# Minibinder substitutions against the IprA winged helix-turn-helix domain-containing protein

Target, from Enterobacterales: MNKIAITANLYKHKPIKPLDIINKLINCFSKHSQPLLGRYGDDRIPFIDDDGKSIVTLITSGQVDIWRNHDNLLVATVIAPGILGLQGSDFRYHTHTIRRQGLSDILYLTHEAAMKIINENNLASDVMTYQAYIGDHQSYRDIVMVNSSTYSIVCMMLTELAQHPNHAEMSVEKYILTRTRLARSGVMKILSDLRYGGFIEMEKGKLIKLGIPFPKNY

Starting binder: SDFENYTPGEINYILQVAASIMKVIGYDNIEDLKEVLEQLYALPDEDMMFTIDLIEIDSFFFVSSKGVKLLIRILEIILAELERRRREQ

Co-folded model of the target and the binder:
Amino acid sequence: MNKIAITANLYKHKPIKPLDIINKLINCFSKHSQPLLGRYGDDRIPFIDDDGKSIVTLITSGQVDIWRNHDNLLVATVIAPGILGLQGSDFRYHTHTIRRQGLSDILYLTHEAAMKIINENNLASDVMTYQAYIGDHQSYRDIVMVNSSTYSIVCMMLTELAQHPNHAEMSVEKYILTRTRLARSGVMKILSDLRYGGFIEMEKGKLIKLGIPFPKNY
Amino acid sequence: SDFENYTPGEINYILQVAASIMKVIGYDNIEDLKEVLEQLYALPDEDMMFTIDLIEIDSFFFVSSKGVKLLIRILEIILAELERRRREQ
Repeated sequence: MNKIAITANLYKHKPIKPLDIINKLINCFSKHSQPLLGRYGDDRIPFIDDDGKSIVTLITSGQVDIWRNHDNLLVATVIAPGILGLQGSDFRYHTHTIRRQGLSDILYLTHEAAMKIINENNLASDVMTYQAYIGDHQSYRDIVMVNSSTYSIVCMMLTELAQHPNHAEMSVEKYILTRTRLARSGVMKILSDLRYGGFIEMEKGKLIKLGIPFPKNY
Repeated sequence: SDFENYTPGEINYILQVAASIMKVIGYDNIEDLKEVLEQLYALPDEDMMFTIDLIEIDSFFFVSSKGVKLLIRILEIILAELERRRREQ
């Protein structure tokens, strides 16, 4: 049949999160961890403790957002279970900010203590598997951003947004611009044209209706 | 039920995808519907996104792996009804 073709989308072939390994690591670390107490009115998660030592954080419930400081891009949302800081590098102190997204349970221990636990319990292979997943996820994101047209990215974001239960309460512009490095003028032009052409229905900047096919060229 | 694990928004979206597929292939074209289902059955059962290219009208949809499962069920229901009608002719 030459009327329809169905293909895997290259930029949506996501790495598989190794949940069993993450839970194993959290179980081992949590026995030697303490609650990360928030400061009043501050949702940031630190990379170092009060003594200046690198920490490892365990997200055991809820989720956190990772923001790039230079351009305020939301580069990742880590949904529990998750572990941050295993690499022990201080490079990210200067380049990224981690913030709680709603209620979350977060534990921490020093990176030094985490390394001791890894060595004593022969967890190096598990840590390497998790770090490989993190690296793969970063590579996946780079492939999507390099190989996709602005138009394709906007259409993908609209499709993802339409599947949120609360999409009618969410700003389409903010959703797209927070998650991509696309220029605002280009995004707004595409949204305006899709709306004018009847391919999407929006009200007050919110997505009301999606479900007719996107034109391939705009 | 078949739709229990989906939100109303997901269901409405996939119904629109199914309707567009049927419009492109022809609403009573059992043979082409079976070919579409065979393509869908052949897709990997992985957490990924798929492009459904409606070549004849130069258009497309994006559908998640979860959405593909719902799409298959909807098209199977349509196929069963079309086959029932053909037997009654």

All structures and binding outcomes here are computed, not measured.

## p.Ser20Arg + p.Met49Leu + p.Ile55Ala + p.Phe60Asn

How does this mutant compare with the starting binder?

Result: Predicted binding is greatly reduced, and no reliable pose emerges. Binder Phe60 originally lies against target Tyr151, Cys155 and Phe214, and binder Ile55 against target Lys3 and Ile4. Smaller side chains plausibly sacrifice that packing, though no substitution is isolated.

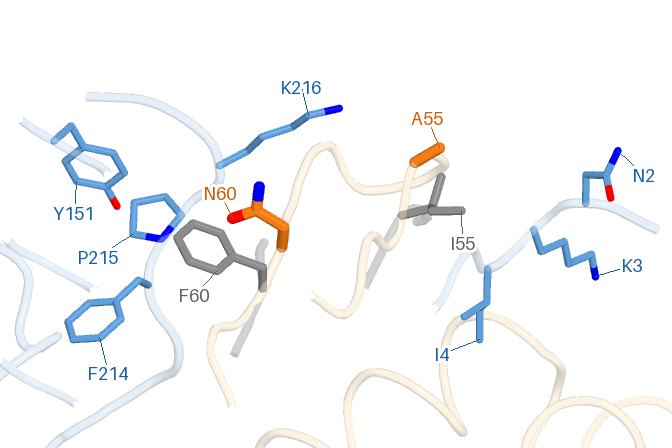
Binder p.Phe60Asn + p.Ile55Ala near target Ile4, Tyr151 and Phe214, with old side chains gray, new ones orange and target residues blue. Here and below, any dashes link polar atoms that lie close in one sampled model; the description keeps to bonds found in a majority of the models.

## p.Asp53Asn + p.Phe62Lys

What follows from changing both binder strands?

Result: The modelled interface deteriorates sharply, leaving the pose uncertain. Asparagine lacks the charge that pairs binder Asp53 with target Lys216. Lysine puts charge where binder Phe62 meets target Cys155, Met156 and Thr159. Either could be responsible.

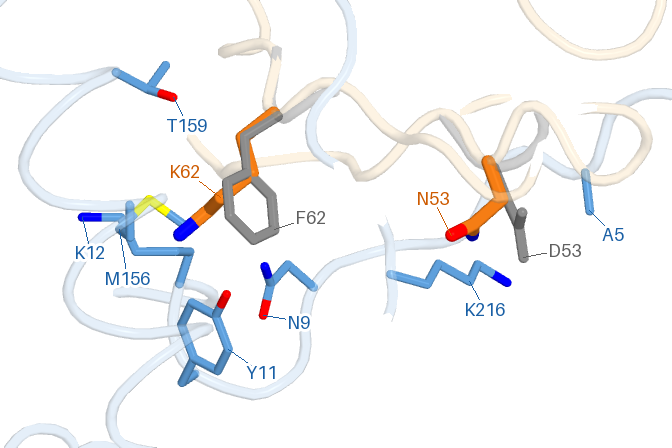
p.Asp53Asn + p.Phe62Lys overlaid on the earlier pose, near target Met156, Thr159 and Lys216.

## p.Glu35Asn + p.Glu46Trp + p.Met49Arg + p.Phe50Trp

How does the binder fare with these together?

Result: The mutant is predicted to diminish binding and cannot be placed reliably. Binder Glu35 had hydrogen-bonded to the target's Met1 backbone, while binder Met49 touched target Met156. Arginine may suit that nonpolar neighbor poorly, but the effects are inseparable.

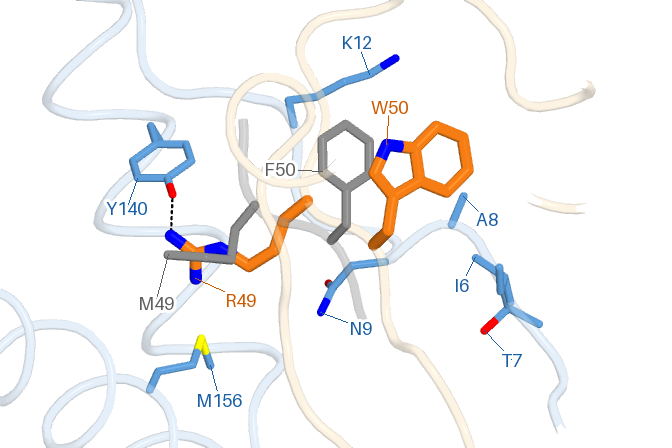
p.Met49Arg + p.Phe50Trp near target Thr7, Ala8 and Met156.

## p.Glu56Arg

Does reversing a loop charge matter?

Result: This substitution is predicted to be very damaging. Binder Glu56 only grazes target Lys3, yet the mutant has no dependable pose. Repulsion between arginine and lysine is a possible cause.

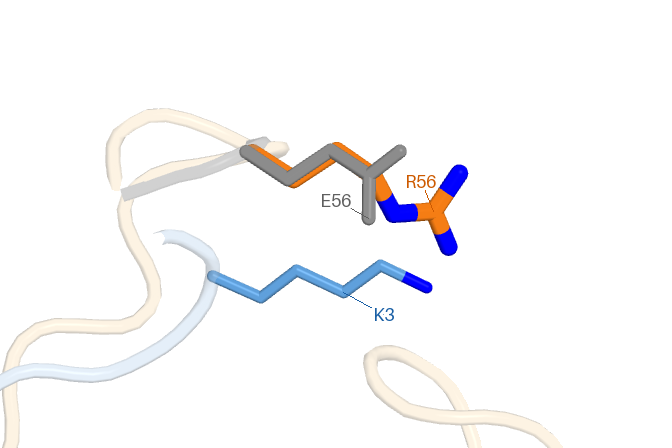
p.Glu56Arg overlaid on the earlier pose, beside target Lys3.

## p.Asp53Glu + p.Ser59Arg

What do longer side chains do here?

Result: Predicted binding falls steeply, with no trustworthy pose. Glutamate keeps the charge of binder Asp53 but may misalign its salt bridge to target Lys216. Arginine may crowd target Pro213, which small binder Ser59 touches.

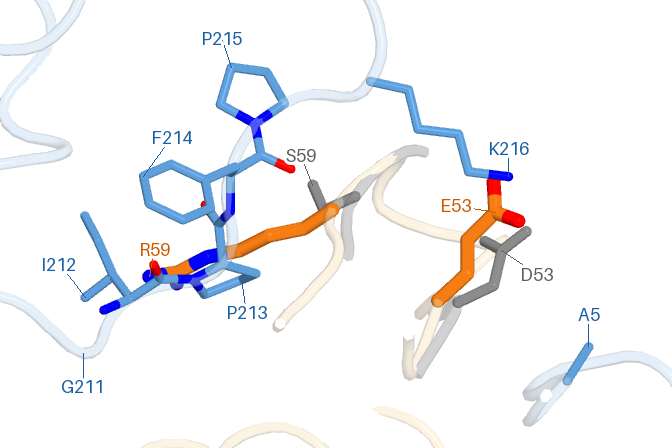
p.Asp53Glu + p.Ser59Arg overlaid on the earlier pose, near target Pro213 and Lys216.

## p.Met48Gln + p.Phe50Trp

What happens at the start of the binder's first strand?

Result: The modelled interface improves, and this mutant becomes the working design. Binder Gln48 touches target Lys12, as methionine did. Binder Trp50 keeps phenylalanine's contacts with target Thr7 and Ala8 and adds Ile6, while binder Ile21 leaves target Ile4. The larger ring may help, although it also appeared in an earlier, weaker combination.

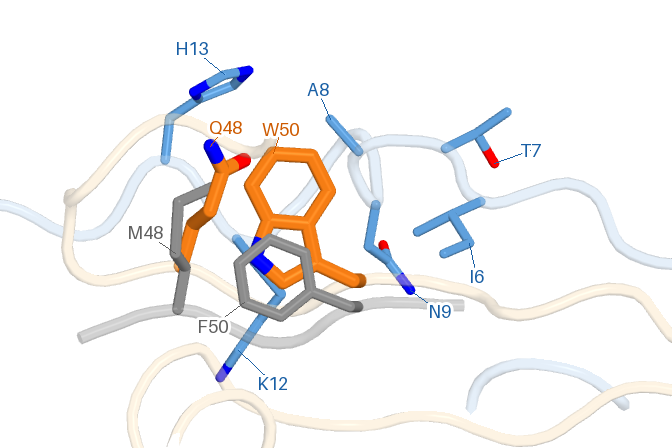
p.Met48Gln + p.Phe50Trp near target Ile6, Ala8 and Lys12.

## p.Tyr41Arg

What does arginine do in the binder's second helix?

Result: It is predicted to be tolerated, leaving binding about the same. Neither side chain steadily touches the target, which probably explains the indifference. Binder Ile21 regains target Ile4, but the substitution is not kept.

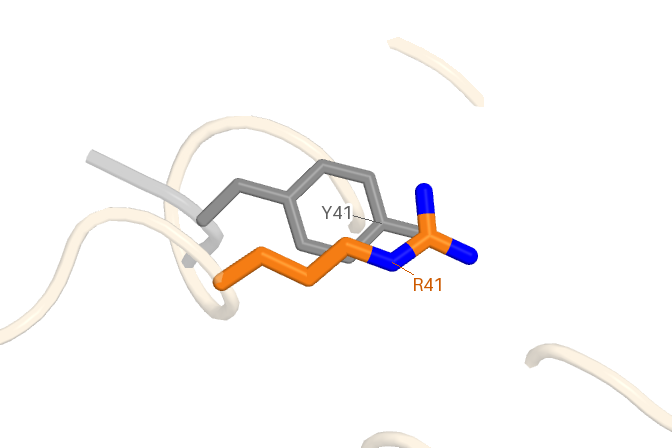
p.Tyr41Arg, with no target residue close enough to draw.

## p.Ser20Thr + p.Leu54Trp

How does added bulk fare at these positions?

Result: Predicted binding is much reduced, and the pose becomes unreliable. Binder Leu54 touches both Ile4 and Pro213 of the target, and tryptophan may not fit there. Binder Ser20 only brushes the target, but threonine's share remains unknown.

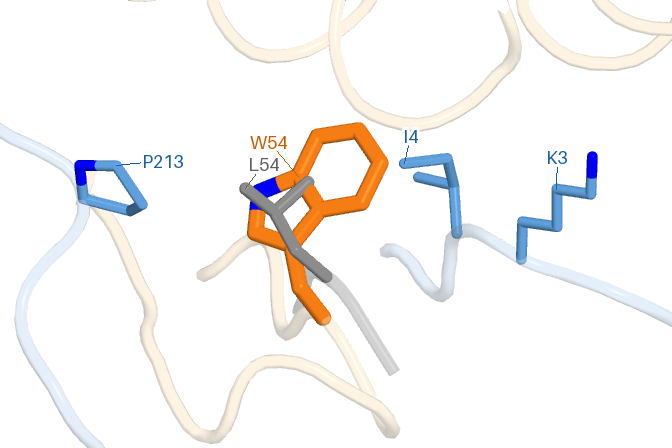
p.Leu54Trp overlaid on the earlier pose, near target Ile4 and Pro213.

## p.Ile55Trp + p.Glu56Asn

What comes of altering these loop neighbors?

Result: The pair is predicted to be highly damaging, with no convincing pose. Binder Ile55 makes a backbone hydrogen bond with target Lys3, which binder Glu56 also touches. A bulky ring could disturb that pairing, and asparagine removes a complementary charge.

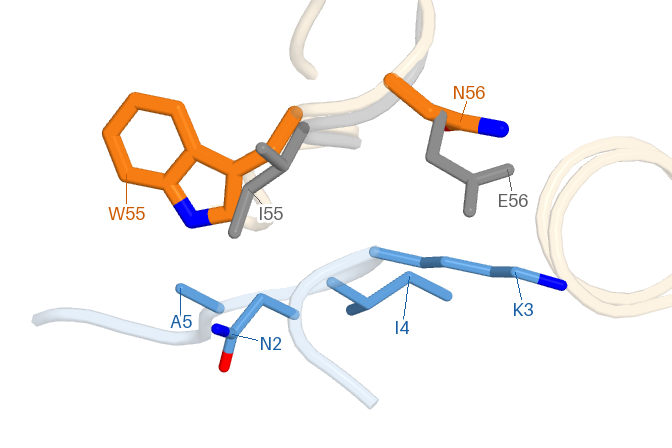
p.Ile55Trp + p.Glu56Asn near target Lys3, Ile4 and Ala5.

## p.Gln16Ile + p.Ser20Glu + p.Val24Arg + p.Leu40Phe

How do these helix substitutions affect the working design?

Result: They are predicted to boost binding, and all are carried forward. Binder Phe40 covers target Ile4 and Ile6, where leucine reached only Ile6. Binder Ile16 keeps glutamine's contact with target Ile212, binder Glu20 settles against target Pro213, and binder Arg24 skims target Lys3. Binder Gln39 gains a hydrogen bond to the target's Ile4 backbone, though some peripheral contacts disappear. Fuller hydrophobic coverage may explain the shared gain.

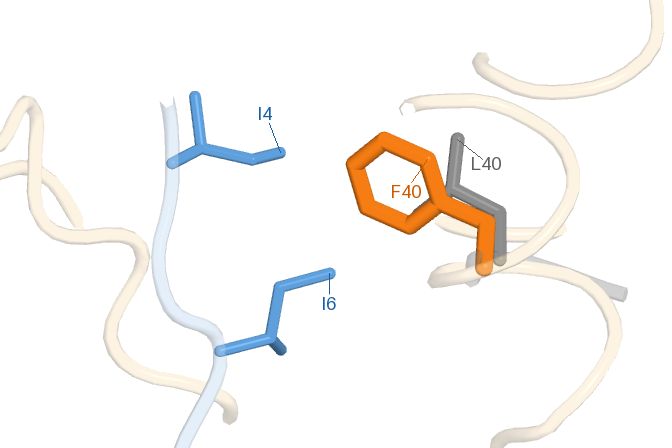
p.Leu40Phe beside target Ile4 and Ile6.

## p.Ile55Leu

Does moving a side-chain branch make a difference?

Result: Predicted binding is improved, giving a new working design. Leucine keeps isoleucine's backbone bond with target Lys3 and its packing against target Lys3, Ile4 and Ala5. Elsewhere, binder Met49 gains a hydrogen bond to target Asn9, binder Phe62 reaches target Thr159, and binder Asp58 loses a bond to target Asn217. The local contacts do not explain the gain.

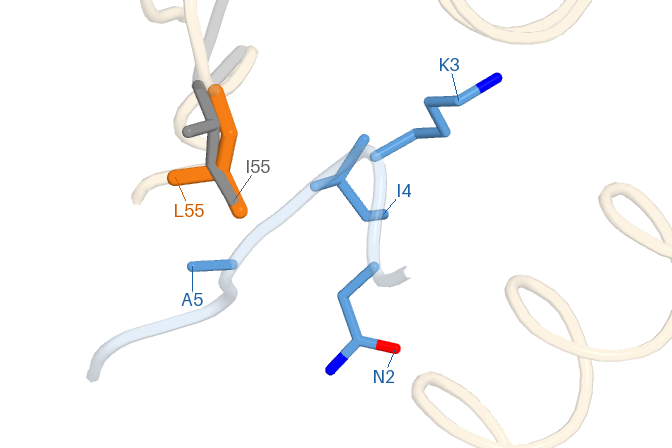
p.Ile55Leu beside target Lys3, Ile4 and Ala5.

## p.Glu35Ile + p.Gln39Tyr

What if the binder's second helix becomes more hydrophobic?

Result: The modelled interface deteriorates severely, and the pose is doubtful. Binder Glu35 has little target contact by now, but binder Gln39 hydrogen-bonds to the target's Ile4 backbone. Tyrosine probably cannot reproduce that geometry, though neither substitution is tested alone.

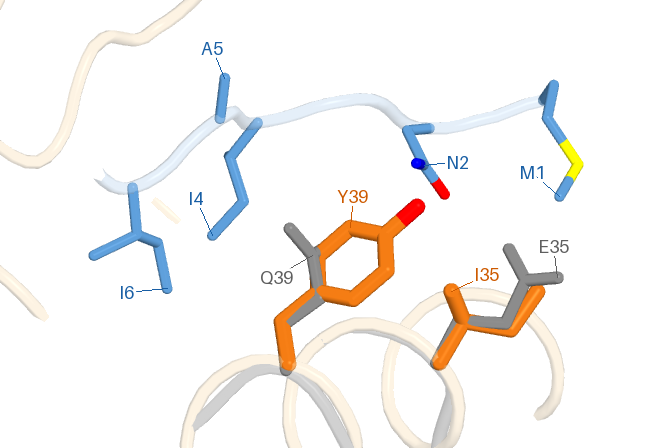
p.Glu35Ile + p.Gln39Tyr overlaid on the earlier pose, near target Met1, Asn2 and Ile4.

## p.Glu20Ser + p.Phe40Leu + p.Gln48Ile + p.Ala80Glu

How do two reversions fare alongside two new substitutions?

Result: Predicted binding drops markedly. In the working design, binder Gln48 now hydrogen-bonds to the backbone of target Asn9 and Leu10, which isoleucine's side chain cannot do. Binder Leu40 gives up target Ile4, and binder Ser20 gives up target Ile212. Binder position 80 stays clear of the target.

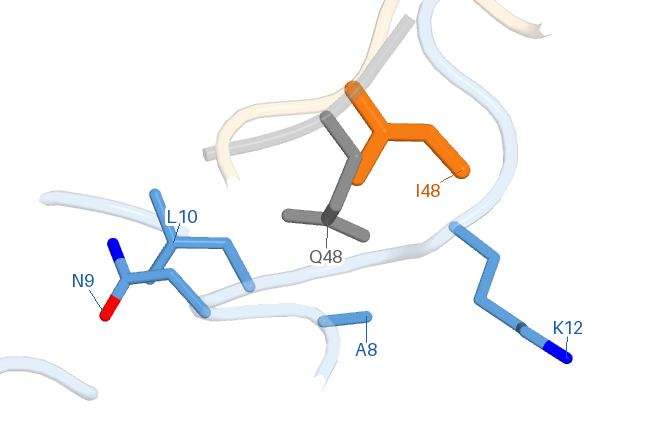
p.Gln48Ile near target Ala8, Asn9, Leu10 and Lys12.

## p.Gln48Ile

What does this substitution do alone?

Result: It is predicted to diminish binding greatly. Isoleucine merely brushes target Ala8, and the bonds to target Asn9 and Leu10 vanish. Neighboring binder Met49 also loses a bond to target Asn9. This suggests that glutamine's amide anchors the loop, and its loss could suffice to explain the previous mutant.

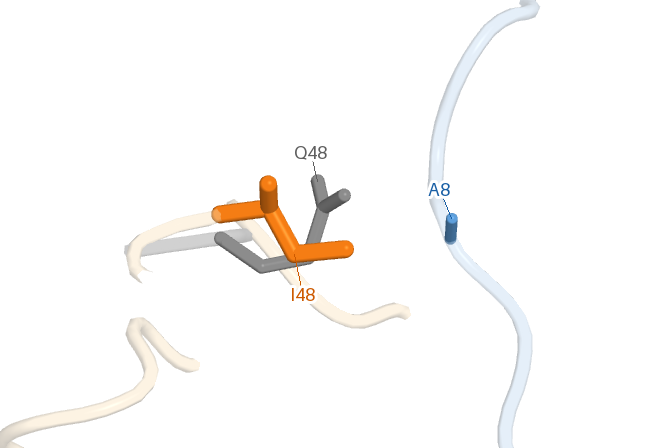
p.Gln48Ile near target Ala8, with the old binder overlaid on the new pose.

## p.Tyr13Val + p.Glu35Asp + p.Gln48Arg + p.Asp58Glu

How does the working design respond to this combination?

Result: Predicted binding is far weaker. Binder Arg48 still bonds to the target backbone, at Asn9, Tyr11 and Lys12, and binder Glu58 retains its backbone pairing with target Lys216. However, binder Val13 loses tyrosine's contacts with target Thr159 and Ile212, and binder Asp35 has no steady contact. Lost packing or added positive charge near target Lys12 may be responsible.

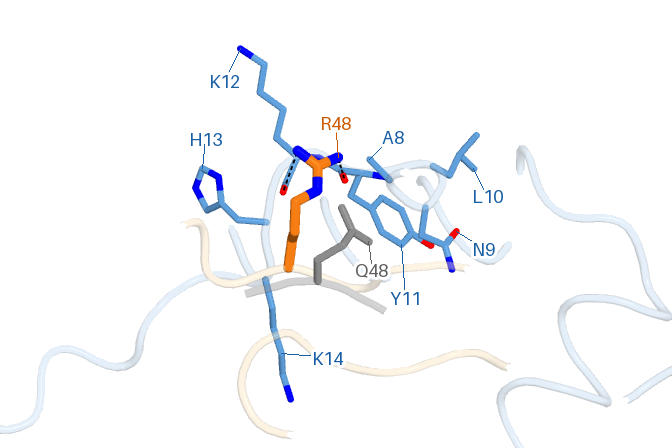
p.Gln48Arg near target Asn9, Tyr11 and Lys12.

## p.Val36Ala + p.Glu46Asp + p.Ser59Lys + p.Phe61Trp

What is the effect of resizing these side chains?

Result: The set is predicted to be strongly damaging, and no dependable pose is found. Alanine may leave a gap where binder Val36 meets target Ile4. Lysine and tryptophan may overfill the space beside target Pro213, which binder Ser59 and Phe61 both touch.

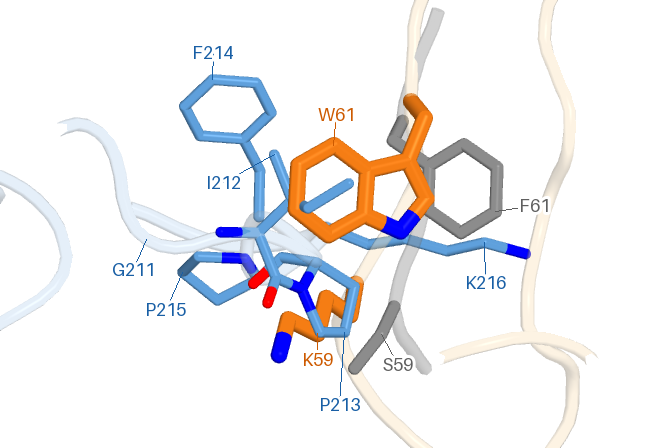
p.Ser59Lys + p.Phe61Trp overlaid on the earlier pose, near target Ile212 and Pro213.

## What does this target want from a binder?

The best design carries p.Gln16Ile + p.Ser20Glu + p.Val24Arg + p.Leu40Phe + p.Met48Gln + p.Phe50Trp + p.Ile55Leu. Its modelled interface is confident, and predicted binding is far better than at the start.

Final binder: SDFENYTPGEINYILIVAAEIMKRIGYDNIEDLKEVLEQFYALPDEDQMWTIDLLEIDSFFFVSSKGVKLLIRILEIILAELERRRREQ

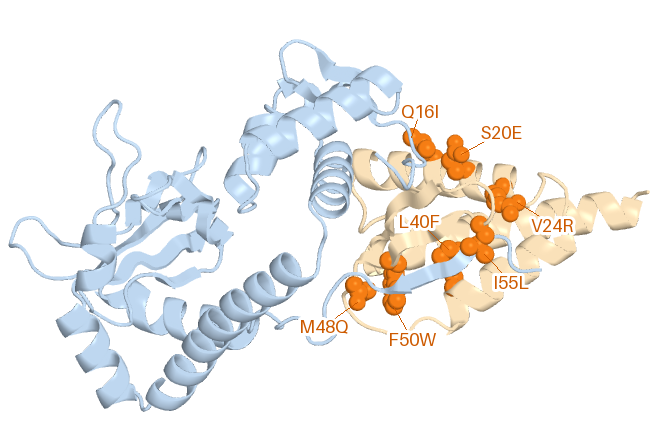
The final complex, with the target pale blue, the binder pale orange and side chains that differ from the start as orange spheres.

The predictions favor backbone pairing on two fronts: binder residues 49 to 55 along target Lys3 to Asn9, and binder Asp58 and Phe60 with target Lys216 and Phe214. Hydrophobic side chains cover these pairings. Binder Phe40 and Trp50 meet target Ile6, binder Phe60 and Phe62 meet the target helix around Cys155, and binder Tyr13, Ile16 and Phe61 meet target Ile212.

The best-supported single choices are binder Leu55 and Gln48, each favored over isoleucine. Binder Gln39 supplies a further hydrogen bond to the target backbone, and binder Asp53 a salt bridge to target Lys216.

The predictions disfavor arginine at binder position 56. Less certainly, since these came in combinations, they argue against tryptophan at binder positions 54, 55 and 61, long basic side chains at 59, and polar replacements at 60 and 62.